The binder covers a patch of loops and adjoining strands on a VOC domain-containing protein from the Terrabacteria group. One loop presents phenylalanine, proline, histidine and aspartate side chains in close succession, and the strands add further aromatic and charged groups. The binder is an antibody Fv with a heavy chain (HC) and a light chain (LC). All structures and binding outcomes described here come from prediction, and none is measured.

Target sequence: MEATDLFAGIPVTDYEAARGWYERLFGAPPAFFPHDTEAVWALAEHRYVYVVRDPEHAGHARVMVFVADLDAHVADLAGRGLTPSKEETHGEGVRKITYTDADGNETSFGGAPS

Starting design: VH: QVQLQESGPGLVKPSETLSLTCTVSGFTDTNYNLHWVRQAPGKGLEWLGVIYNGTVILYNTPFTSRLTISVDTSKNQFSLKLSSVTAADTAVYYCARHIVKEGYHWGQGTLVTVSS VL: EIVLTQSPDFQSVTPKEKVTITCRASQSVTDLLHWYQQKPDQSPKLLIKHASTLESGIPSRFSGSGSGTDFTLTINSLEAEDAATYYCQQDSFFLWTFGQGTKLEIK

Predicted starting complex, target first:
Amino acid sequence: MEATDLFAGIPVTDYEAARGWYERLFGAPPAFFPHDTEAVWALAEHRYVYVVRDPEHAGHARVMVFVADLDAHVADLAGRGLTPSKEETHGEGVRKITYTDADGNETSFGGAPS
Amino acid sequence: QVQLQESGPGLVKPSETLSLTCTVSGFTDTNYNLHWVRQAPGKGLEWLGVIYNGTVILYNTPFTSRLTISVDTSKNQFSLKLSSVTAADTAVYYCARHIVKEGYHWGQGTLVTVSS
Amino acid sequence: EIVLTQSPDFQSVTPKEKVTITCRASQSVTDLLHWYQQKPDQSPKLLIKHASTLESGIPSRFSGSGSGTDFTLTINSLEAEDAATYYCQQDSFFLWTFGQGTKLEIK
Repeated sequence: MEATDLFAGIPVTDYEAARGWYERLFGAPPAFFPHDTEAVWALAEHRYVYVVRDPEHAGHARVMVFVADLDAHVADLAGRGLTPSKEETHGEGVRKITYTDADGNETSFGGAPS
Repeated sequence: QVQLQESGPGLVKPSETLSLTCTVSGFTDTNYNLHWVRQAPGKGLEWLGVIYNGTVILYNTPFTSRLTISVDTSKNQFSLKLSSVTAADTAVYYCARHIVKEGYHWGQGTLVTVSS
Repeated sequence: EIVLTQSPDFQSVTPKEKVTITCRASQSVTDLLHWYQQKPDQSPKLLIKHASTLESGIPSRFSGSGSGTDFTLTINSLEAEDAATYYCQQDSFFLWTFGQGTKLEIK
């Protein structure tokens, strides 16, 4: 496989409300808008997430993002008013902190033990 | 008010490269997105490709080997190059873009004829 | 690829009649279906966005309906200036596709 870019899709019912929530989750405005009910964030070079109005599929997205400093990231999210819906510890002490939107889509952040 | 203007040569010889630019004016552009569409005489509209965020480029499948889309963000000027042209590439070429809450904006188009 | 199929390809019409043009998508595009009018030697002009929202400055005799895969453009009480080619277009996933067009002529 010679993939050049990754776009992970997050389907939602109330696009305007969801866009605001994901602006807080990612700490930045969208990079671009393909149309009036879709927004795209660049999490890093060639790594994108899009939020799109698609009521039929809303709530089924599961996105996992590893970050360099998970504790700092979670603190930043708390400062933007976001509370985790779940916190887990997996093998070798890897932590996974999950945030759930209004439709039930999950975005999780992970990191190794500090 | 957003304005889109295509420019380039009206005549290109077979086997050469067709080069067009589209200049966007009338607002400050932070998205740097643009679609290219063409229309052969008497035919329908054919989507060629898009650039988003000044860096994400997607091509219609038949054109992936011949088409190059780019942008000069300092001039808000988008470019299209189509290599190895034939008479089948004779068309009016349009640039177009979506602007959030405003809709879909089109240039006036420029005719490119491929002929000896 | 999402294919849009318009019907009819061509229709000869009388002024004051109601005209209906359909667009069928090969898979759901939700409401991300747009209608354009194109007159000879002009660029396409947006009429309807998001299946049913009339663009500013477009006469109220134009209307659109549908969602998912089946869409309709209606012209109530056709006027001579409505002789043109009409295209549907979708943008439900980064890419655009167009229907093949429907040409309306005045009898």

Numbering is sequential along each chain and follows no antibody scheme. Binder residues are marked HC or LC, and all others belong to the target. Each trial is compared with the parent, the best design up to that point.

## Trial 1: HC 98 and LC 30

The trial combines H to T at HC position 98, in CDR-H3, with T to I at LC position 30, in CDR-L1. The histidine lies against target H35 and D36 and hydrogen bonds to D36, while LC T30 has no stable contact. The variant is predicted to outperform the parent in binding, and both changes are carried forward.

HC T98 gives up the histidine's contacts, and LC I30 reaches target D54. Hydrogen bonds form from HC N33 to the backbone of target F33 and from HC N53 to that of A31, and HC V56 shifts from F7 to F32. The gain may reflect the added packing or a better seating of the HC loops, but neither change can be credited alone.

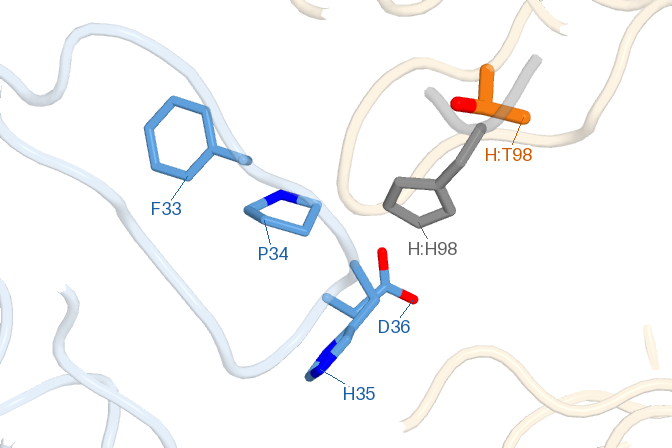
H to T at HC position 98 beside target F33, P34, H35 and D36, with the old side chain gray, the new one orange and target residues blue. Each close-up shows one of several predicted models, with close polar atoms joined by dashes; the text goes by what most predictions agree on, which may be fewer bonds.

## Trial 2: LC 32

The change is L to F at LC position 32, where the CDR-L1 leucine rests on target H35. The variant shows reduced predicted binding and is set aside.

The phenylalanine still touches H35 and extends to V52 and R53. Touching more of the target does not ensure a better fit, and the rigid ring may be harder to accommodate than leucine.

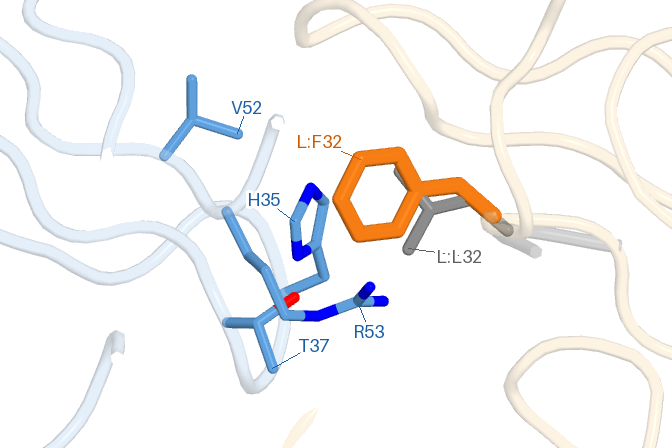
L to F at LC position 32, with target H35, T37, V52 and R53.

## Trial 3: LC 50

In CDR-L2, H to T at LC position 50 replaces a ring that lies against target D36. Relative to the parent, the change seems to leave modelled complex formation unaffected, and the histidine is retained.

The threonine makes no lasting contact, which suggests that the histidine's packing contributes little.

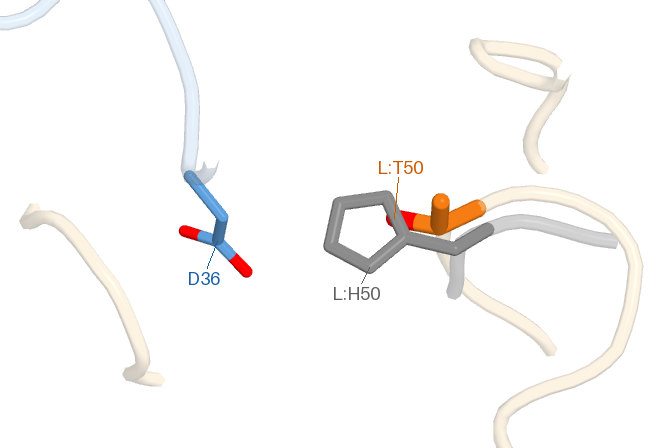
H to T at LC position 50, with target D36.

## Trial 4: LC 92

The change is S to R at LC position 92, a CDR-L3 site where serine does not consistently touch the target. The variant's computed binding surpasses the parent's, and it becomes the new parent.

The arginine forms a salt bridge with target D54, while HC N53 loses its packing against F32. A long, positively charged side chain probably helps by reaching a carboxylate that serine cannot.

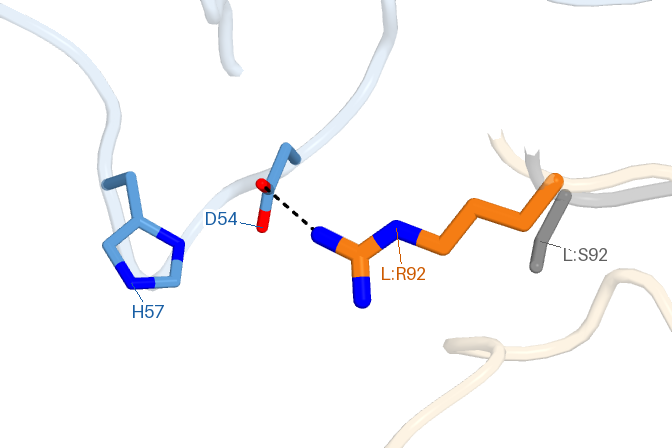
S to R at LC position 92, with target D54 and H57.

## Trial 5: LC 55 and LC 95

The trial pairs E to Q at LC position 55, in CDR-L2, with L to Q at LC position 95, in CDR-L3. Neither original residue engages the target steadily. The variant shows essentially unchanged predicted binding, and the parent stands.

The glutamines also make no stable contact, consistent with both sites lying outside the working interface.

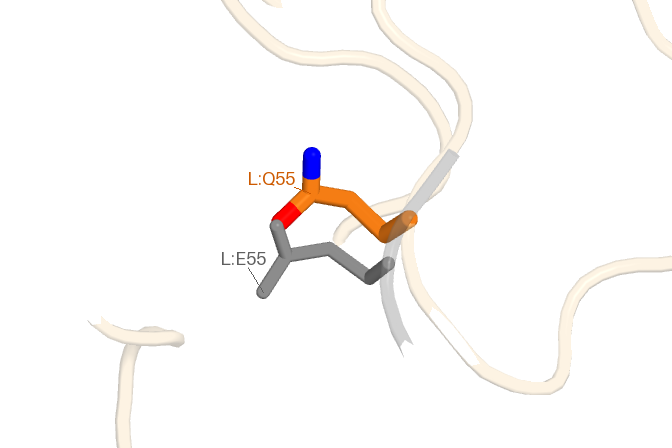
E to Q at LC position 55, with no target residue near enough to draw.

## Trial 6: HC 53 and HC 56

Both changes fall in CDR-H2: N to M at HC position 53 and V to S at HC position 56. The asparagine hydrogen bonds to the backbone of target A31, and the valine sits against F32 and Y48. Relative to the parent, the pair is predicted to strongly disfavor complex formation and is not kept.

Each new residue touches F32, but the A31 bond and the Y48 contact disappear, as does the packing of HC K101 against D36. Methionine lacks the amide for that bond, and serine offers aromatic rings little nonpolar surface. Either loss could account for the decline.

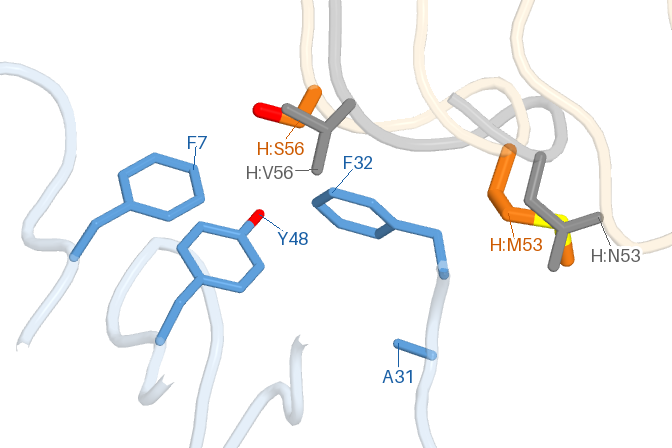
V to S at HC position 56 and N to M at HC position 53, with target F7, A31, F32 and Y48.

## Trial 7: LC 92 and LC 94

In CDR-L3, R to H at LC position 92 accompanies F to R at LC position 94. The parent's arginine pairs with target D54, and its phenylalanine lies against F7, P34 and Y50. The variant underperforms the parent in predicted binding, so neither change is adopted.

LC H92 has no stable contact, and HC V100 loses touch with D36. LC R94 keeps the phenylalanine's neighbors and adds a salt bridge to E38. The new bridge apparently fails to make up for losing the D54 pairing, the aromatic ring, or both.

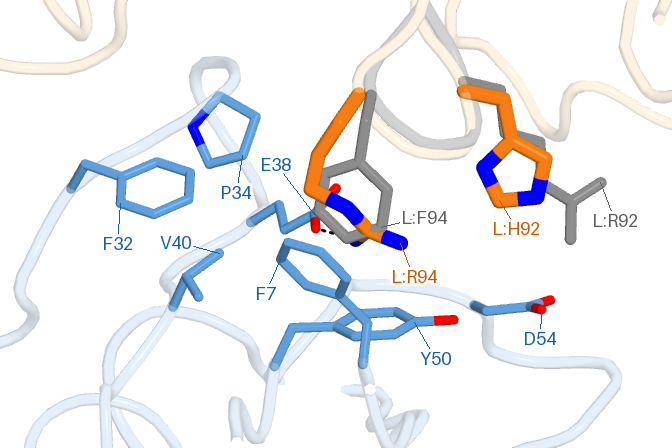
F to R at LC position 94 and R to H at LC position 92, with target residues including F7, P34, E38, Y50 and D54.

## Trial 8: LC 30 and LC 91

The changes are I to D at LC position 30, which touches target D54, and D to Q at LC position 91, a CDR-L3 residue against H35. The variant shows weaker modelled binding, and the parent is retained.

LC Q91 preserves the H35 contact, whereas LC D30 puts a negative charge near D54. Elsewhere, HC N53 regains F32 and HC K101 stops packing against D36. Repulsion between the aspartates is a likely cause, although the glutamine's effect is not separated from it.

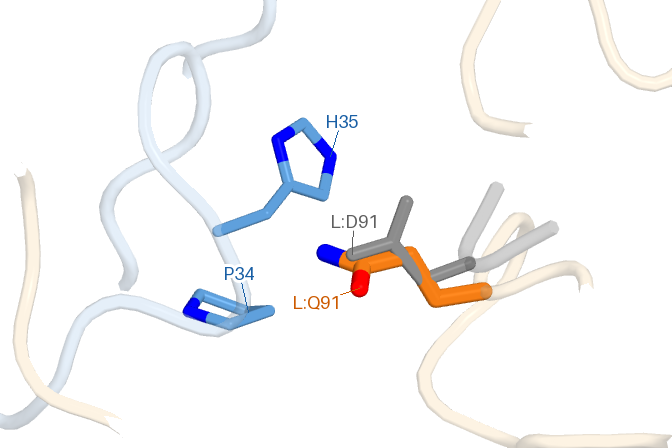
D to Q at LC position 91, with target P34 and H35.

## Trial 9: HC 53 and HC 100

N to I at HC position 53 is combined with V to K at HC position 100. The asparagine bonds to the backbone of target A31, and the CDR-H3 valine contacts F33 and D36. In the prediction, the pair markedly disfavors complex formation relative to the parent, and it is dropped.

HC I53 touches F32 without the hydrogen bond, and HC K100 lies near the similarly charged R19. HC N33 loses its bond to F33, and HC K101 loses its salt bridge to E16 and its backbone bond to D36. Charge repulsion and the missing amide may both unsettle the HC loops.

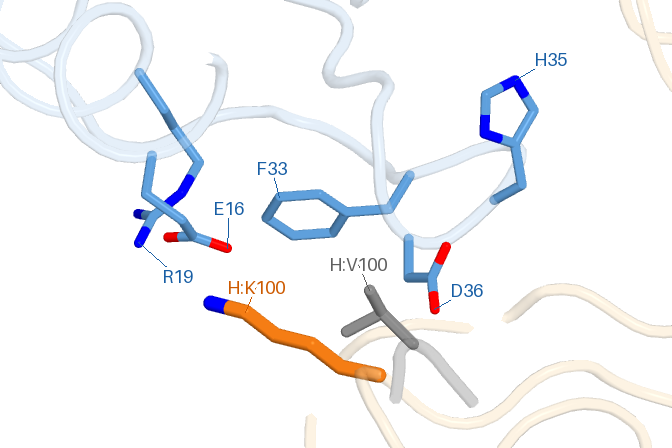
V to K at HC position 100, with target E16, R19, F33, H35 and D36.

## Trial 10: HC 33

In CDR-H1, N to F at HC position 33 replaces an amide that hydrogen bonds to the backbone of target F33. The variant's predicted binding falls far below the parent's, and the asparagine stays.

The binder cannot be placed reliably on the target, so no new contacts can be assigned. Plausibly, the phenyl ring both removes the bond and crowds a site close to the target backbone.

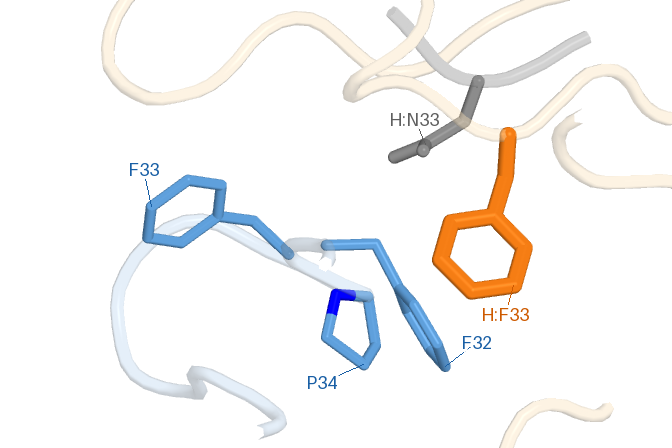
N to F at HC position 33, with target F32, F33 and P34.

## Trial 11: HC 52

The change is Y to P at HC position 52, where the CDR-H2 tyrosine lies against target F32 and P34. The variant shows greatly reduced computed binding and is not carried forward.

The proline reaches only F32. The HC N53 bond to A31, the HC K101 packing against D36 and a salt bridge from LC K49 to D36 are also lost. New contacts from HC N31 to F33, including a backbone hydrogen bond, and from HC N53 to F32 do not appear to compensate. Besides removing the aromatic ring, proline constrains the backbone and may distort the loop.

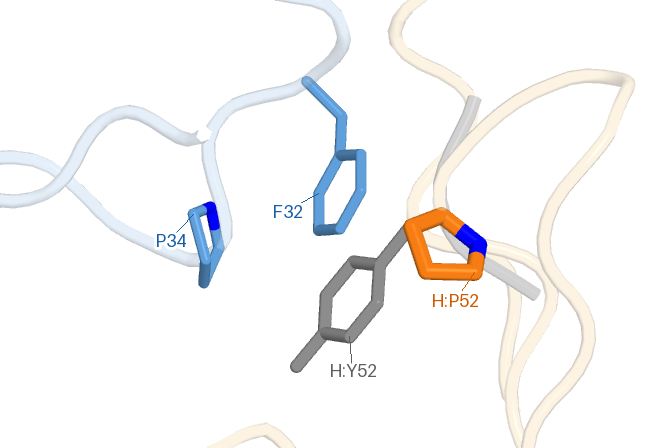
Y to P at HC position 52, with target F32 and P34.

## Trial 12: HC 99 and HC 104

The trial combines I to S at HC position 99 with Y to V at HC position 104, both CDR-H3 sites without stable target contact. Relative to the parent, the pair seems to favor complex formation in the model, and both changes are carried forward.

Neither new residue engages the target. HC N31 gains a bond to the A31 backbone and packing against F33, and HC V56 regains F7. Meanwhile, HC V100 leaves D36, and HC K101 loses its E16 bridge and its backbone bond to D36. The effect is presumably indirect, perhaps through loop shape, and the contacts do not clearly explain it.

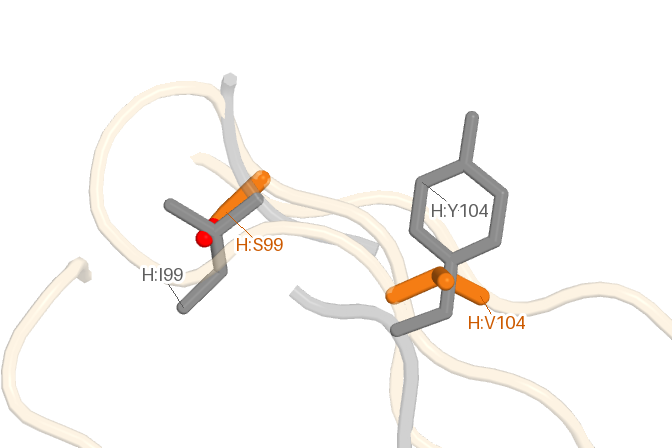
I to S at HC position 99 and Y to V at HC position 104, with no target residue near enough to draw.

## Trial 13: HC 52

Y to F at HC position 52 removes the hydroxyl from the ring that meets target F32 and P34. The variant's predicted binding parallels that of the parent, which keeps its tyrosine.

The phenylalanine holds the same contacts, while LC F94 gains E38 and LC H50 stops packing against D36. The hydroxyl therefore appears dispensable.

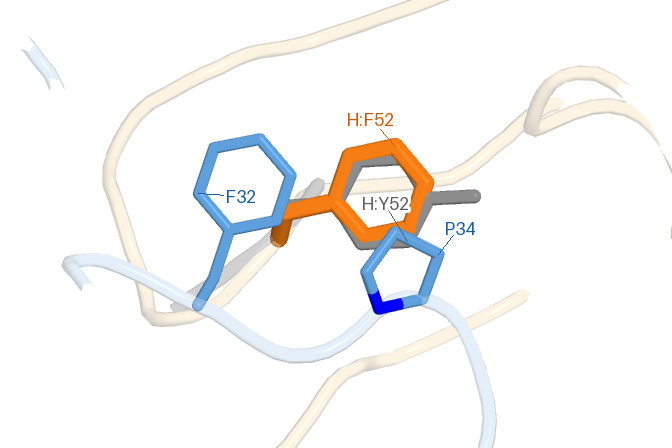
Y to F at HC position 52, with target F32 and P34.

## Trial 14: HC 52 and LC 94

Y to Q at HC position 52 is paired with F to L at LC position 94. Both original rings touch target P34, with the tyrosine also against F32 and the phenylalanine against F7 and Y50. The variant shows sharply reduced predicted binding, and the parent stands.

HC Q52 retains only F32, and LC L94 only P34. The smaller side chains probably cover this nonpolar patch poorly, though this trial alone cannot divide the loss between them.

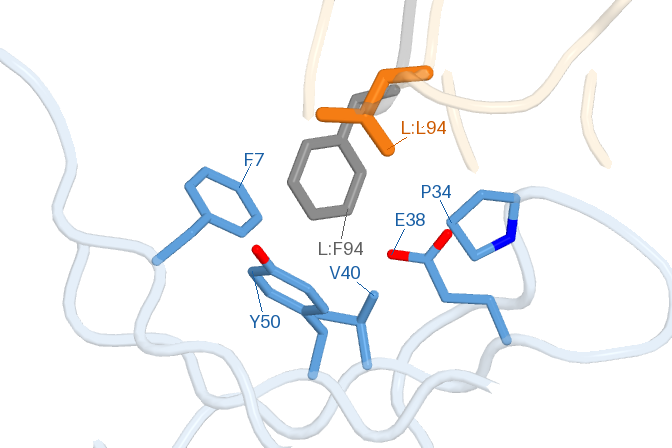
F to L at LC position 94, with target F7, P34, E38, V40 and Y50.

## Trial 15: HC 52

Y to Q at HC position 52 is made alone, again replacing the ring against target F32 and P34. Relative to the parent, it is predicted to disfavor complex formation and is not adopted.

The glutamine keeps F32 but misses P34, and LC H50 loses its packing against D36. Since phenylalanine is tolerated while glutamine and proline are not, the site seems to need an aromatic ring that reaches P34. The decline is smaller than in trial 14, implying that leucine at LC position 94 adds a cost there.

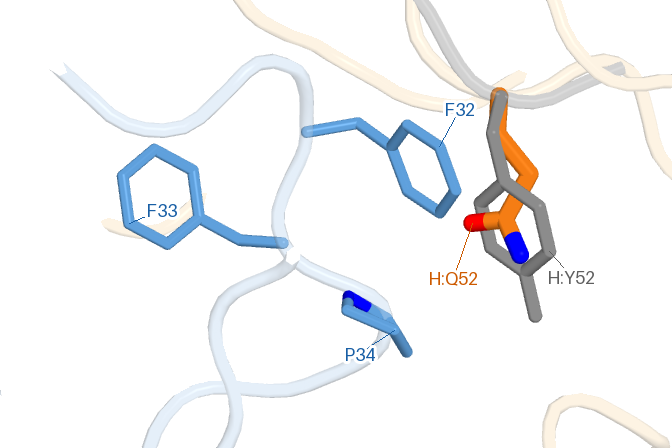
Y to Q at HC position 52, with target F32, F33 and P34.

## Best design and target preferences

The best design is the trial 12 variant, whose predicted binding is far better than that of the starting design and whose interface is modelled with confidence. Its HC carries H to T at position 98, I to S at position 99 and Y to V at position 104. Its LC carries T to I at position 30 and S to R at position 92.

Final design: VH: QVQLQESGPGLVKPSETLSLTCTVSGFTDTNYNLHWVRQAPGKGLEWLGVIYNGTVILYNTPFTSRLTISVDTSKNQFSLKLSSVTAADTAVYYCARTSVKEGVHWGQGTLVTVSS VL: EIVLTQSPDFQSVTPKEKVTITCRASQSVIDLLHWYQQKPDQSPKLLIKHASTLESGIPSRFSGSGSGTDFTLTINSLEAEDAATYYCQQDRFFLWTFGQGTKLEIK

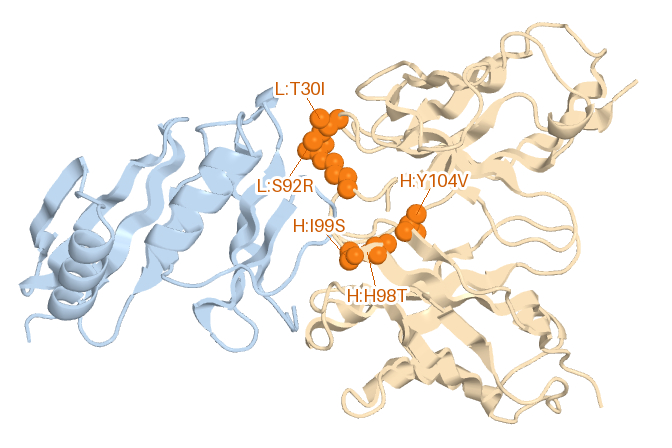
The whole final complex, with the target pale blue, the binder pale orange and side chains that differ from the start as orange spheres.

The predictions favor aromatic cover around target P34, with Y or F at HC position 52 also meeting F32, and F at LC position 94 meeting F7 and Y50. They also favor small amides along the target backbone: HC N33 bonds to F33, and HC N31 and HC N53 bond to A31. Valines at HC positions 56 and 100 appear to suit the neighboring target rings, although these sites, like HC position 53, are tested only in paired changes.

Near target D54, the preferred design has arginine at LC position 92 and a nonpolar residue at LC position 30, while LC D31 pairs with R53. LC L32 and LC D91 rest against H35, and the contact of LC H50 with D36 seems less important. The predictions argue against bulky rings at HC position 33 or LC position 32 and against losing the aromatic ring at HC position 52. With less certainty, they also argue against an acidic residue at LC position 30 or a basic one at HC position 100, each of which faces a like charge on the target.